Minibinder variants against the CRISPR protein Csm2

The target was the CRISPR system Cms protein Csm2 from Veillonella.

Target sequence: MIQGKFNWDIDIVTKAEETIGRLRYNPKCKKTDEVFDVKYAQVRKILSSVVAIKNKLGVEQRKSKSFDKLPDSIAMEVRFLKTTFLYQAGRDKDYKYPIKSFIEDSQLVEMVECIGTDVKKFDMFCKYVEALVAFYKYRAVSVIADTNDTWNKNKPYNNQNYNQSNGNRR

Starting minibinder sequence: SEEEYQRVKSELEDAAQNKSFLTAIDILGDYKKRSKNSPDYSDDSEQIIKRLESVLRILIRQKIYEDLGVAPGNN

Predicted complex (target, then binder):
């Protein structure tokens, strides 16, 4: 029995941004996909699971023209997302449990638990997951550009043009 | 320069409206890379980048609120 513990009146856009803002840096980062100890592929995997259900809902809605409630089969797949997220969190064996912490902090399980057959809540949930991905990419690009050694302030290997200027005077 | 800021800002706005957030993010990332690799990189260049990052953040937030169908100013 779902009690709907999650308060959907909150600002889920700000929640997504703040959740991504709390991701920890990966000290062995070498590219944008690995800036944080939660990898981009892991966040995309969550989105892919949600999009798969959203696409199935779109097919069902075109058939029946029903817009009020999730069909029972779709609602069951949405409920199964809870199991999927708990499994991903439970199998996290990485240092300081980045995936478990992310799933807990984002409250993905709590959100899914209170969707039931409510089409609008499911749509909001889909948009929230999309927002998580968008803010992930935004923050990763912002961080990499600021701290990546390939953007060295001394204008490293690509300074060939810079050094040739030095020979002719500035 | 303010002219350069306005030009790149317009590129970010166009990409966010007519293409995708990922395109807009890539435009800013590419601009930051080119700017920091330029022999003319300066404190002014850094400030332009920070202003553009703020613009992109706002564009991302605004589009997500629009996609949700939530009233503007709901935060």
């Amino acid at each position: 029995m779902i009690q709907g513990k999650f308060n959907w009146d909150i600002d889920i856009v700000t929640k997504a941004e703040e959740t991504i803002g709390r991701l920890r840096y990966n000290p062995k980062c070498k590219k944008t996909d690995e800036v944080f100890d939660v990898k981009y592929a892991q966040v995309r995997k969550i989105l892919s699971s949600v999009v798969a259900i959203k696409n199935k809902l779109g097919v069902e809605q075109r058939k029946s023209k029903s817009f009020d409630k999730l069909p029972d089969s779709i609602a069951m797949e949405v409920r199964f997302l809870k199991t999927t997220f708990l499994y991903q969190a439970g199998r996290d064996k990485d240092y300081k449990y980045p995936i478990k912490s992310f799933i807990e902090d984002s409250q993905l399980v709590e959100m899914v638990e209170c969707i039931g057959t409510d089409v609008k809540k499911f749509d909001m949930f889909c948009k929230y997951v999309e927002a998580l991905v968008a803010f992930y990419k935004y923050r990763a690009v912002s961080v990499i550009a600021d701290t990546n050694d390939t953007w060295n302030k001394n204008k490293p290997y690509n300074n060939q043009n810079y050094n040739q200027s030095n020979g002719n005077r500035r | 320069s303010e002219e350069e800021y306005q030009r790149v800002k317009s590129e970010l706005e166009d990409a966010a409206q007519n293409k995708s957030f990922l395109t807009a993010i890539d435009i800013l990332g590419d601009y930051k890379k080119r700017s920091k690799n330029s022999p003319d990189y300066s404190d002014d260049s850094e400030q332009i980048i920070k202003r553009l990052e703020s613009v992109l953040r706002i564009l991302i937030r605004q589009k997500i609120y629009e996609d949700l169908g939530v009233a503007p100013g709901n935060n």

The structures were computer models, and all effects on binding were predicted from them rather than measured.

1. The first trial made the mutation R61H in helix 3 of the binder. It was predicted to impair binding, so the starting design remained the baseline. The arginine had formed a salt bridge with target E17 and a hydrogen bond with T14, while lying against V13 and F135. Histidine is shorter and usually uncharged, and probably could not do all these jobs, although the variant could not be placed reliably on the target.

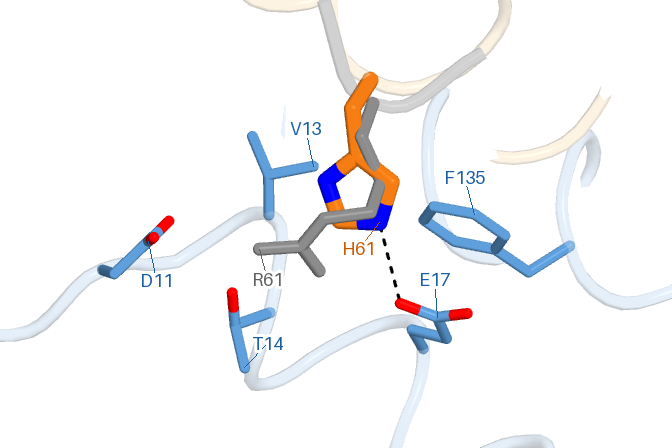
Binder mutation R61H, with the old side chain in gray, the new one in orange, and target residues D11, V13, T14, E17 and F135 in blue. Here and below, any dashes link polar atoms that lie close in one sampled model; the text follows the consensus of the predictions, so the two can differ.

2. In helix 2, K33F left predicted binding about the same and was not kept. The lysine had only grazed target W151, whereas the phenylalanine rested against it. Aromatic rings often pair well, but the binder also shifted, and its R57 lost contact with target Y138. The new contact and the lost one may have offset each other.

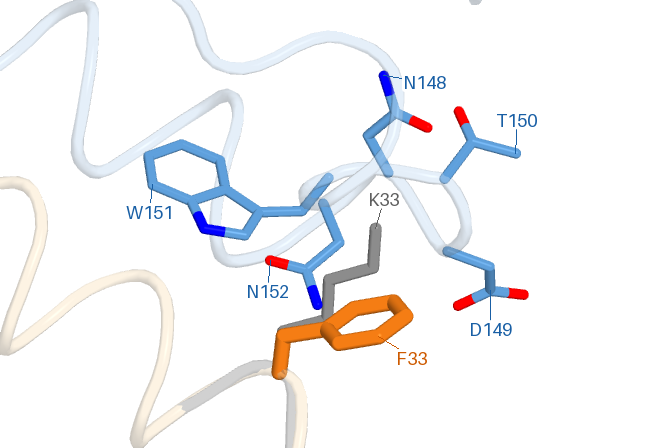
K33F near target W151 and its neighbours, with the old binder laid onto the new pose.

3. For L56Y, in helix 3, the predicted effect was negative, and leucine stayed. It had made a nonpolar contact with target Y138. The tyrosine variant had no dependable bound arrangement, so its contacts could not explain the loss. A larger, stiffer side chain with a polar tip may have fitted poorly beside the target's ring.

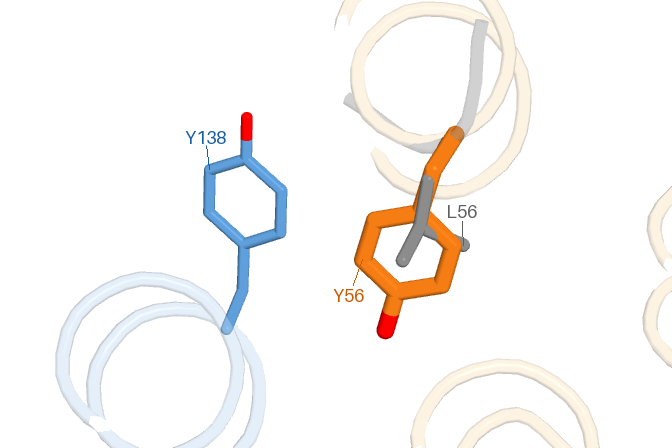
L56Y beside target Y138, with the variant laid onto the earlier design's pose.

4. Back in helix 2, K33V made no appreciable difference to predicted binding, and the baseline stood. Valine traded the lysine's faint contact with target W151 for packing against A145. As the binder moved, its D67 gained a salt bridge with target K127, while its R57 again came away from target Y138. Position 33 thus seemed to tolerate quite different side chains.

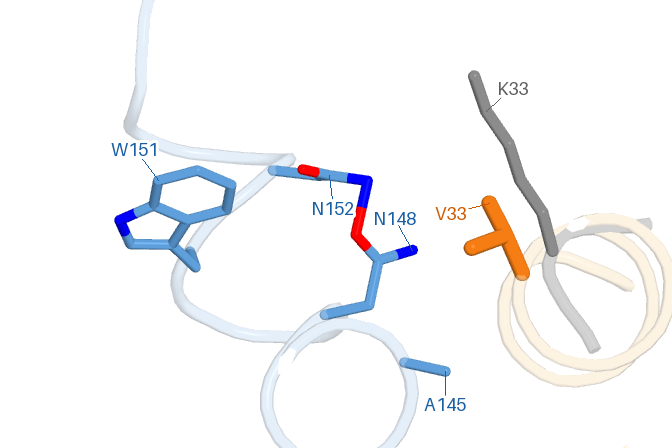
K33V with target residues A145, N148, W151 and N152.

5. The mutation K36I, further along helix 2, was predicted to improve binding and entered the baseline. Lysine had made a hydrogen bond to the backbone of target A145 and a salt bridge with D146. Isoleucine, in a shifted pose, merely brushed A145, so the contacts did not account for the gain. One possibility is that the lysine's polar bonds had not repaid the cost of shedding water and holding a flexible chain still.

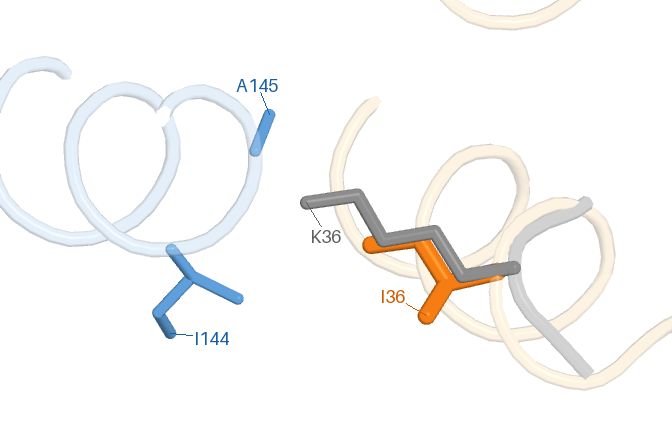
K36I near target I144 and A145, with the old binder laid onto the new pose.

6. With R61W, in helix 3, came a large predicted loss, and the mutation was dropped. No trustworthy placement emerged for this variant. Tryptophan has ample nonpolar surface for target V13 and F135, but it cannot replace the arginine's salt bridge to E17 and might not reach T14 at a suitable angle. Together with R61H, this suggested that the site favored a long, positively charged side chain over a ring.

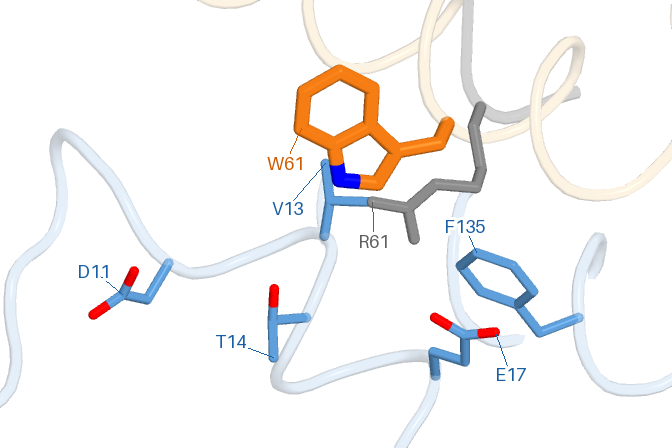
R61W with target residues D11, V13, T14, E17 and F135.

7. The helix 2 mutation I25D was predicted to impair binding and was set aside. Isoleucine had nestled among target A134, K137, Y138 and V141, whereas the aspartate variant's position on the target was uncertain. Burying a carboxylate against this largely nonpolar patch would probably be costly, even with the target's lysine nearby.

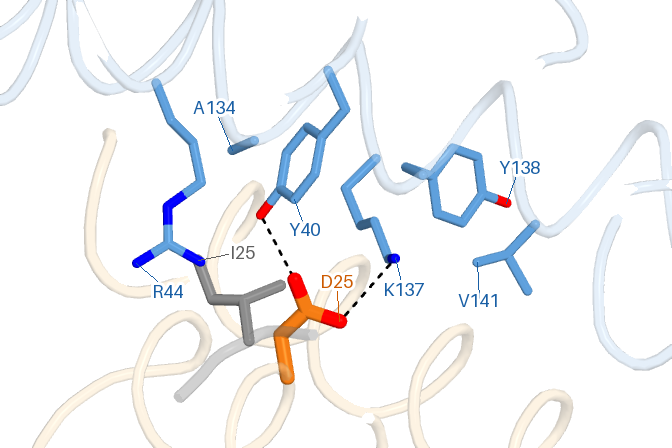
I25D with target residues Y40, R44, A134, K137, Y138 and V141.

8. At the same position, I25M gave a predicted loss, leaving the baseline unchanged. The binder adopted a different pose, in which methionine still met target Y138 and V141 and reached S142, but left A134 and K137. Since methionine is also nonpolar, hydrophobicity alone was apparently not enough. The compact, branched shape of isoleucine seemed to matter too.

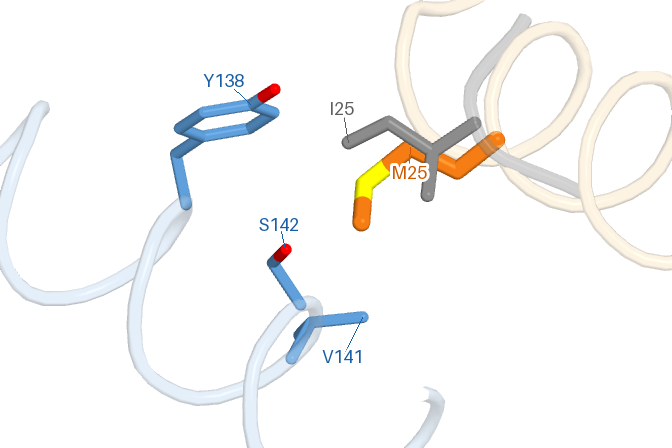
I25M beside target Y138, V141 and S142, with the old binder laid onto the new pose.

9. In helix 3, I64F produced a large predicted gain and was carried forward. Isoleucine had touched target V13 and A131. Phenylalanine retained those contacts and extended to E130 and A134, and a shift in pose came with a new hydrogen bond from binder Y65 to target T14. The broad ring probably filled space between the target's helices that the smaller side chain had left open.

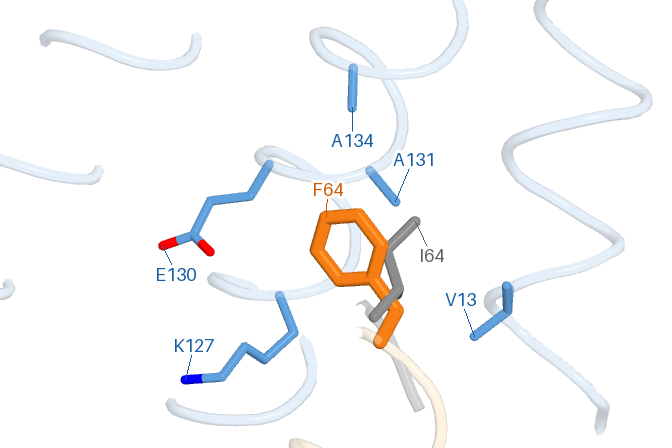
I64F among target V13, K127, E130, A131 and A134, with the old binder laid onto the new pose.

10. The predicted effect of R57K, also in helix 3, was negative, so arginine was retained. Both side chains formed a salt bridge with target E17 and lay against Y138, though the pose moved. The unchanged partners left the loss unexplained. Arginine's flat guanidinium group may have paired with the carboxylate and the aromatic ring better than lysine's small amino group could.

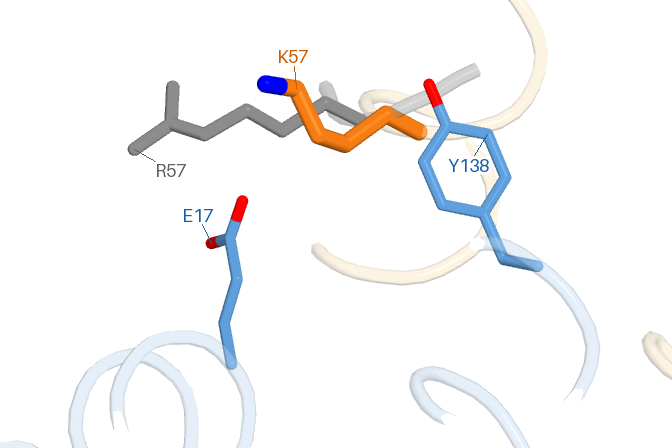
R57K with target residues E17 and Y138.

11. This trial combined K33V in helix 2 with L68G in helix 3. The pair was predicted to impair binding severely, and neither was kept. Position 33 gave up only a glancing contact with target D149. Leucine 68, however, had sat against target I12, M124 and K127, and in the shifted pose glycine scarcely reached K127. Because K33V alone had been neutral on an earlier baseline, L68G was the likelier cause, through lost packing and perhaps a less stable helix.

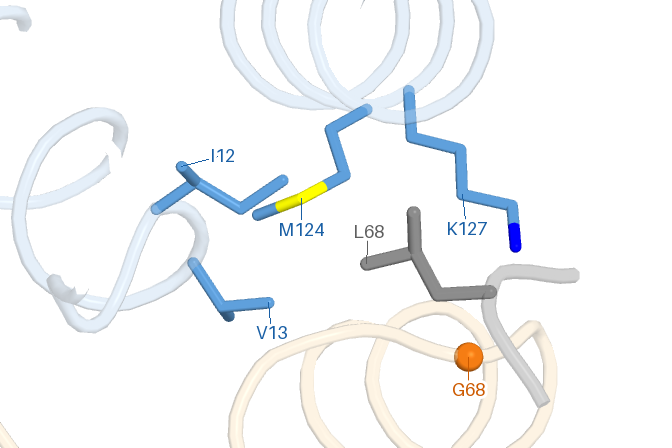
L68G with target residues I12, V13, M124 and K127.

12. For Y65K, in helix 3, the predicted loss was large, and tyrosine stayed in the baseline. It had hydrogen-bonded to target D11 and T14 while its ring covered D11 and V13. Lysine offered a salt bridge to D11 instead, and binder R61 gained one to the same residue as the pose shifted. The added charge pairing apparently could not make up for the ring's packing and hydrogen bonds.

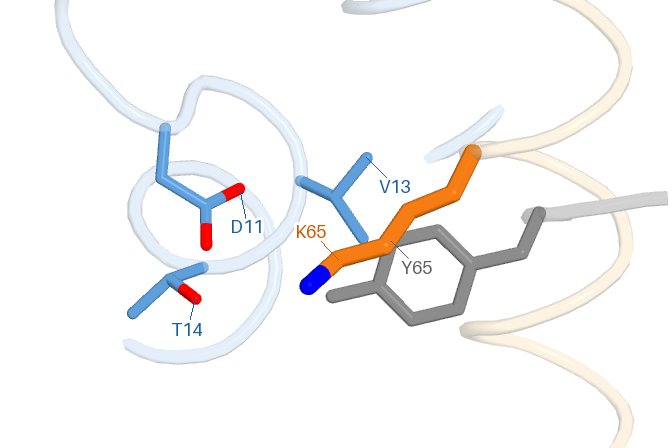
Y65K with target residues D11, V13 and T14.

13. The predicted effect of I36H, in helix 2, was roughly neutral, and the baseline kept isoleucine. In the baseline model that side chain only skimmed target D146, while histidine made fuller contact with D149. The extra contact brought no evident advantage, which suggested that close packing at this edge of the interface mattered little.

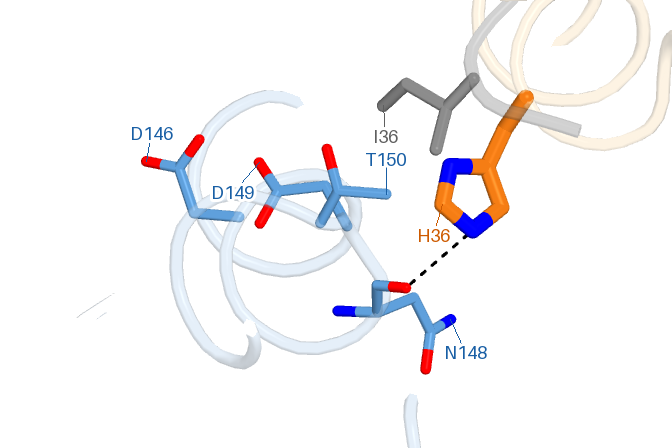
I36H with target residues D146, N148, D149 and T150.

14. The mutations L22Q in helix 2 and E46R in helix 3 were together predicted to improve binding, and both joined the baseline. Glutamine preserved the leucine's contact with target K137 and added a hydrogen bond to it. Position 46 had no lasting target contact before or after, although reversing its charge could have altered longer-range electrostatics. The pose also shifted, bringing binder L28 onto target V141 and taking binder I25 off target Y138. Neither mutation was tried alone, so the gain belonged to the pair.

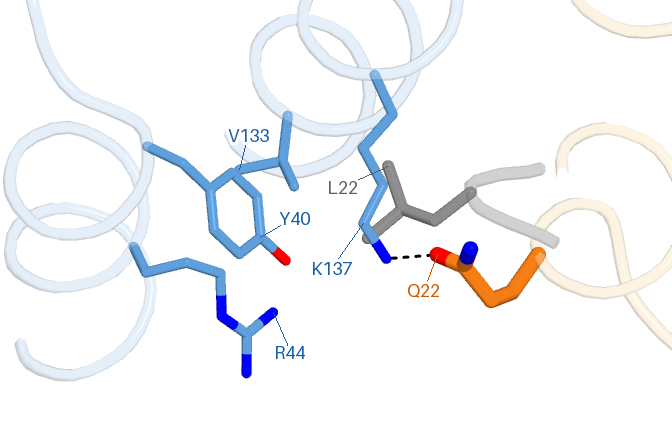
L22Q with target residues Y40, R44, V133 and K137.

15. In helix 3, R57G led to a predicted loss and was not adopted. Glycine gave up the salt bridge with target E17 and kept only a trace of the contact with Y138, while binder L28 parted from target V141. Glycine also tends to loosen helices. Read alongside R57K, the result suggested that both the charge and the shape of arginine were useful here.

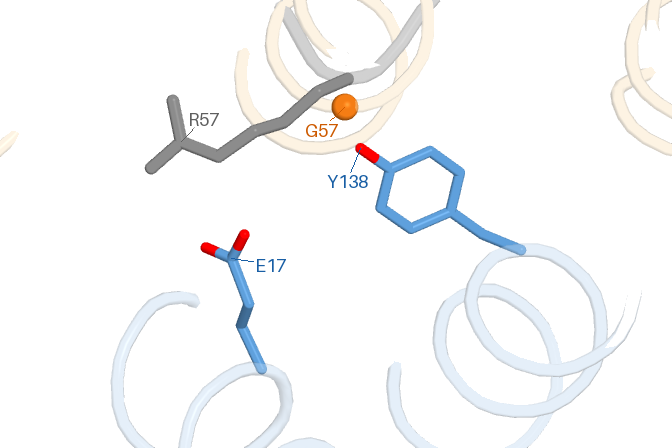
R57G with target residues E17 and Y138.

16. The mutation F64Y added a hydroxyl to a ring in helix 3. Its predicted effect was negative, and phenylalanine remained. Tyrosine met the same target residues, V13, E130, A131 and A134, and even formed a hydrogen bond to the backbone of E130. The contacts alone therefore did not explain the loss. The new bond may have been too weak to compensate for removing the hydroxyl from water.

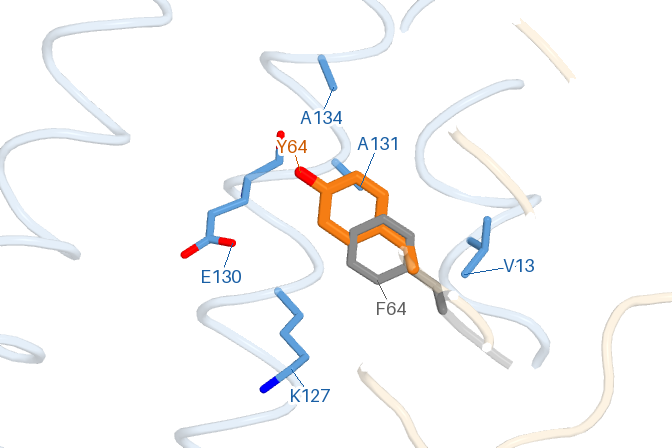
F64Y with target residues V13, K127, E130, A131 and A134.

17. Made together in helix 3, E53H and L68D had a strongly negative predicted effect, and both were discarded. Histidine kept the glutamate's backbone hydrogen bond to target Y138 and its contacts with Y138 and S142, and added V141. Aspartate lost the leucine's hold on target I12, M124 and K127. In the shifted pose, binder D67 gained a salt bridge with target K127, and binder K32 lost its hydrogen bond to the backbone of target S142. The resemblance to trial 11 pointed toward position 68, but the two effects could not be separated.

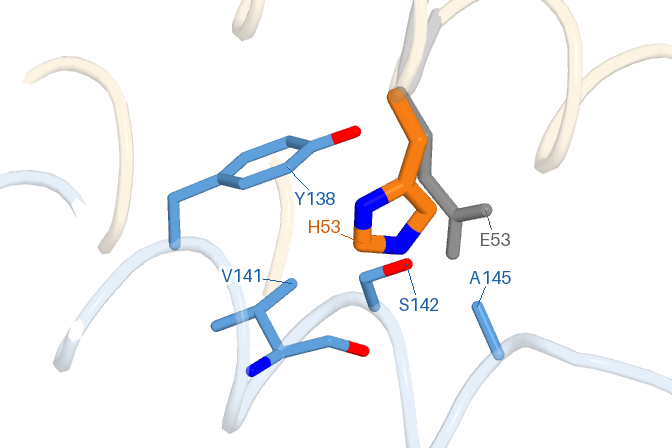
E53H near target Y138, V141, S142 and A145, with the old binder laid onto the new pose.

18. In helix 2, F21I brought a predicted gain and became part of the baseline. Phenylalanine had no persistent target contact in the preceding design, and isoleucine only lightly met target A134. The clearer change was a helical turn away, where binder I25 regained its contact with target Y138. The smaller side chain may have helped indirectly, by letting its neighbour settle against the target.

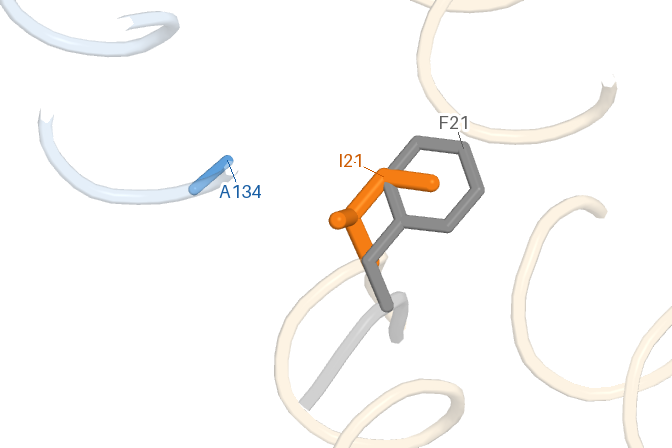
F21I beside target residue A134.

The best design overall came from trial 18 and carried F21I, L22Q, K36I, E46R and I64F. Its predicted gain over the starting design was large, and its interface was modelled with confidence.

Final minibinder sequence: SEEEYQRVKSELEDAAQNKSIQTAIDILGDYKKRSINSPDYSDDSRQIIKRLESVLRILIRQKFYEDLGVAPGNN

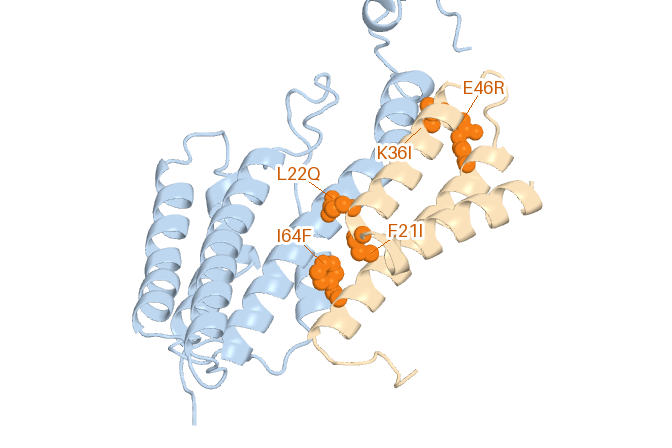
The whole final complex, with the target in pale blue, the binder in pale orange, and the side chains that differ from the start as orange spheres.

Taken together, the predictions favored a binder whose helix 3 combined nonpolar packing with well-placed polar groups. The preferred nonpolar residues were L56 against target Y138, F64 against target V13, E130, A131 and A134, and L68 against target I12, M124 and K127, although position 68 was changed only in pairs. Binder I60 also lay against target F135 and Y138 but was never varied. Beside this surface, the predictions favored arginines at 57 and 61 to pair with target E17, and tyrosine at 65 to hydrogen-bond with target D11 and T14.

On binder helix 2, the predictions favored a branched, nonpolar isoleucine at 25, facing target A134, K137 and Y138. Binder L28 and K32, both left unmutated, extended the interface toward target V141, S142 and A145. Isoleucine was preferred to phenylalanine at 21 and to lysine at 36, where histidine did about as well. Binder Q22 and R46 were favored as a pair, and position 33 was tolerant.

The changes to avoid, on these predictions, were rings at 61, lysine or glycine at 57, lysine at 65, tyrosine at 56 or in place of F64, aspartate or methionine at 25, and probably glycine or aspartate at 68. An extra hydrogen bond or salt bridge did not guarantee a predicted gain, and this target appeared to favor such bonds only when the surrounding packing was well matched.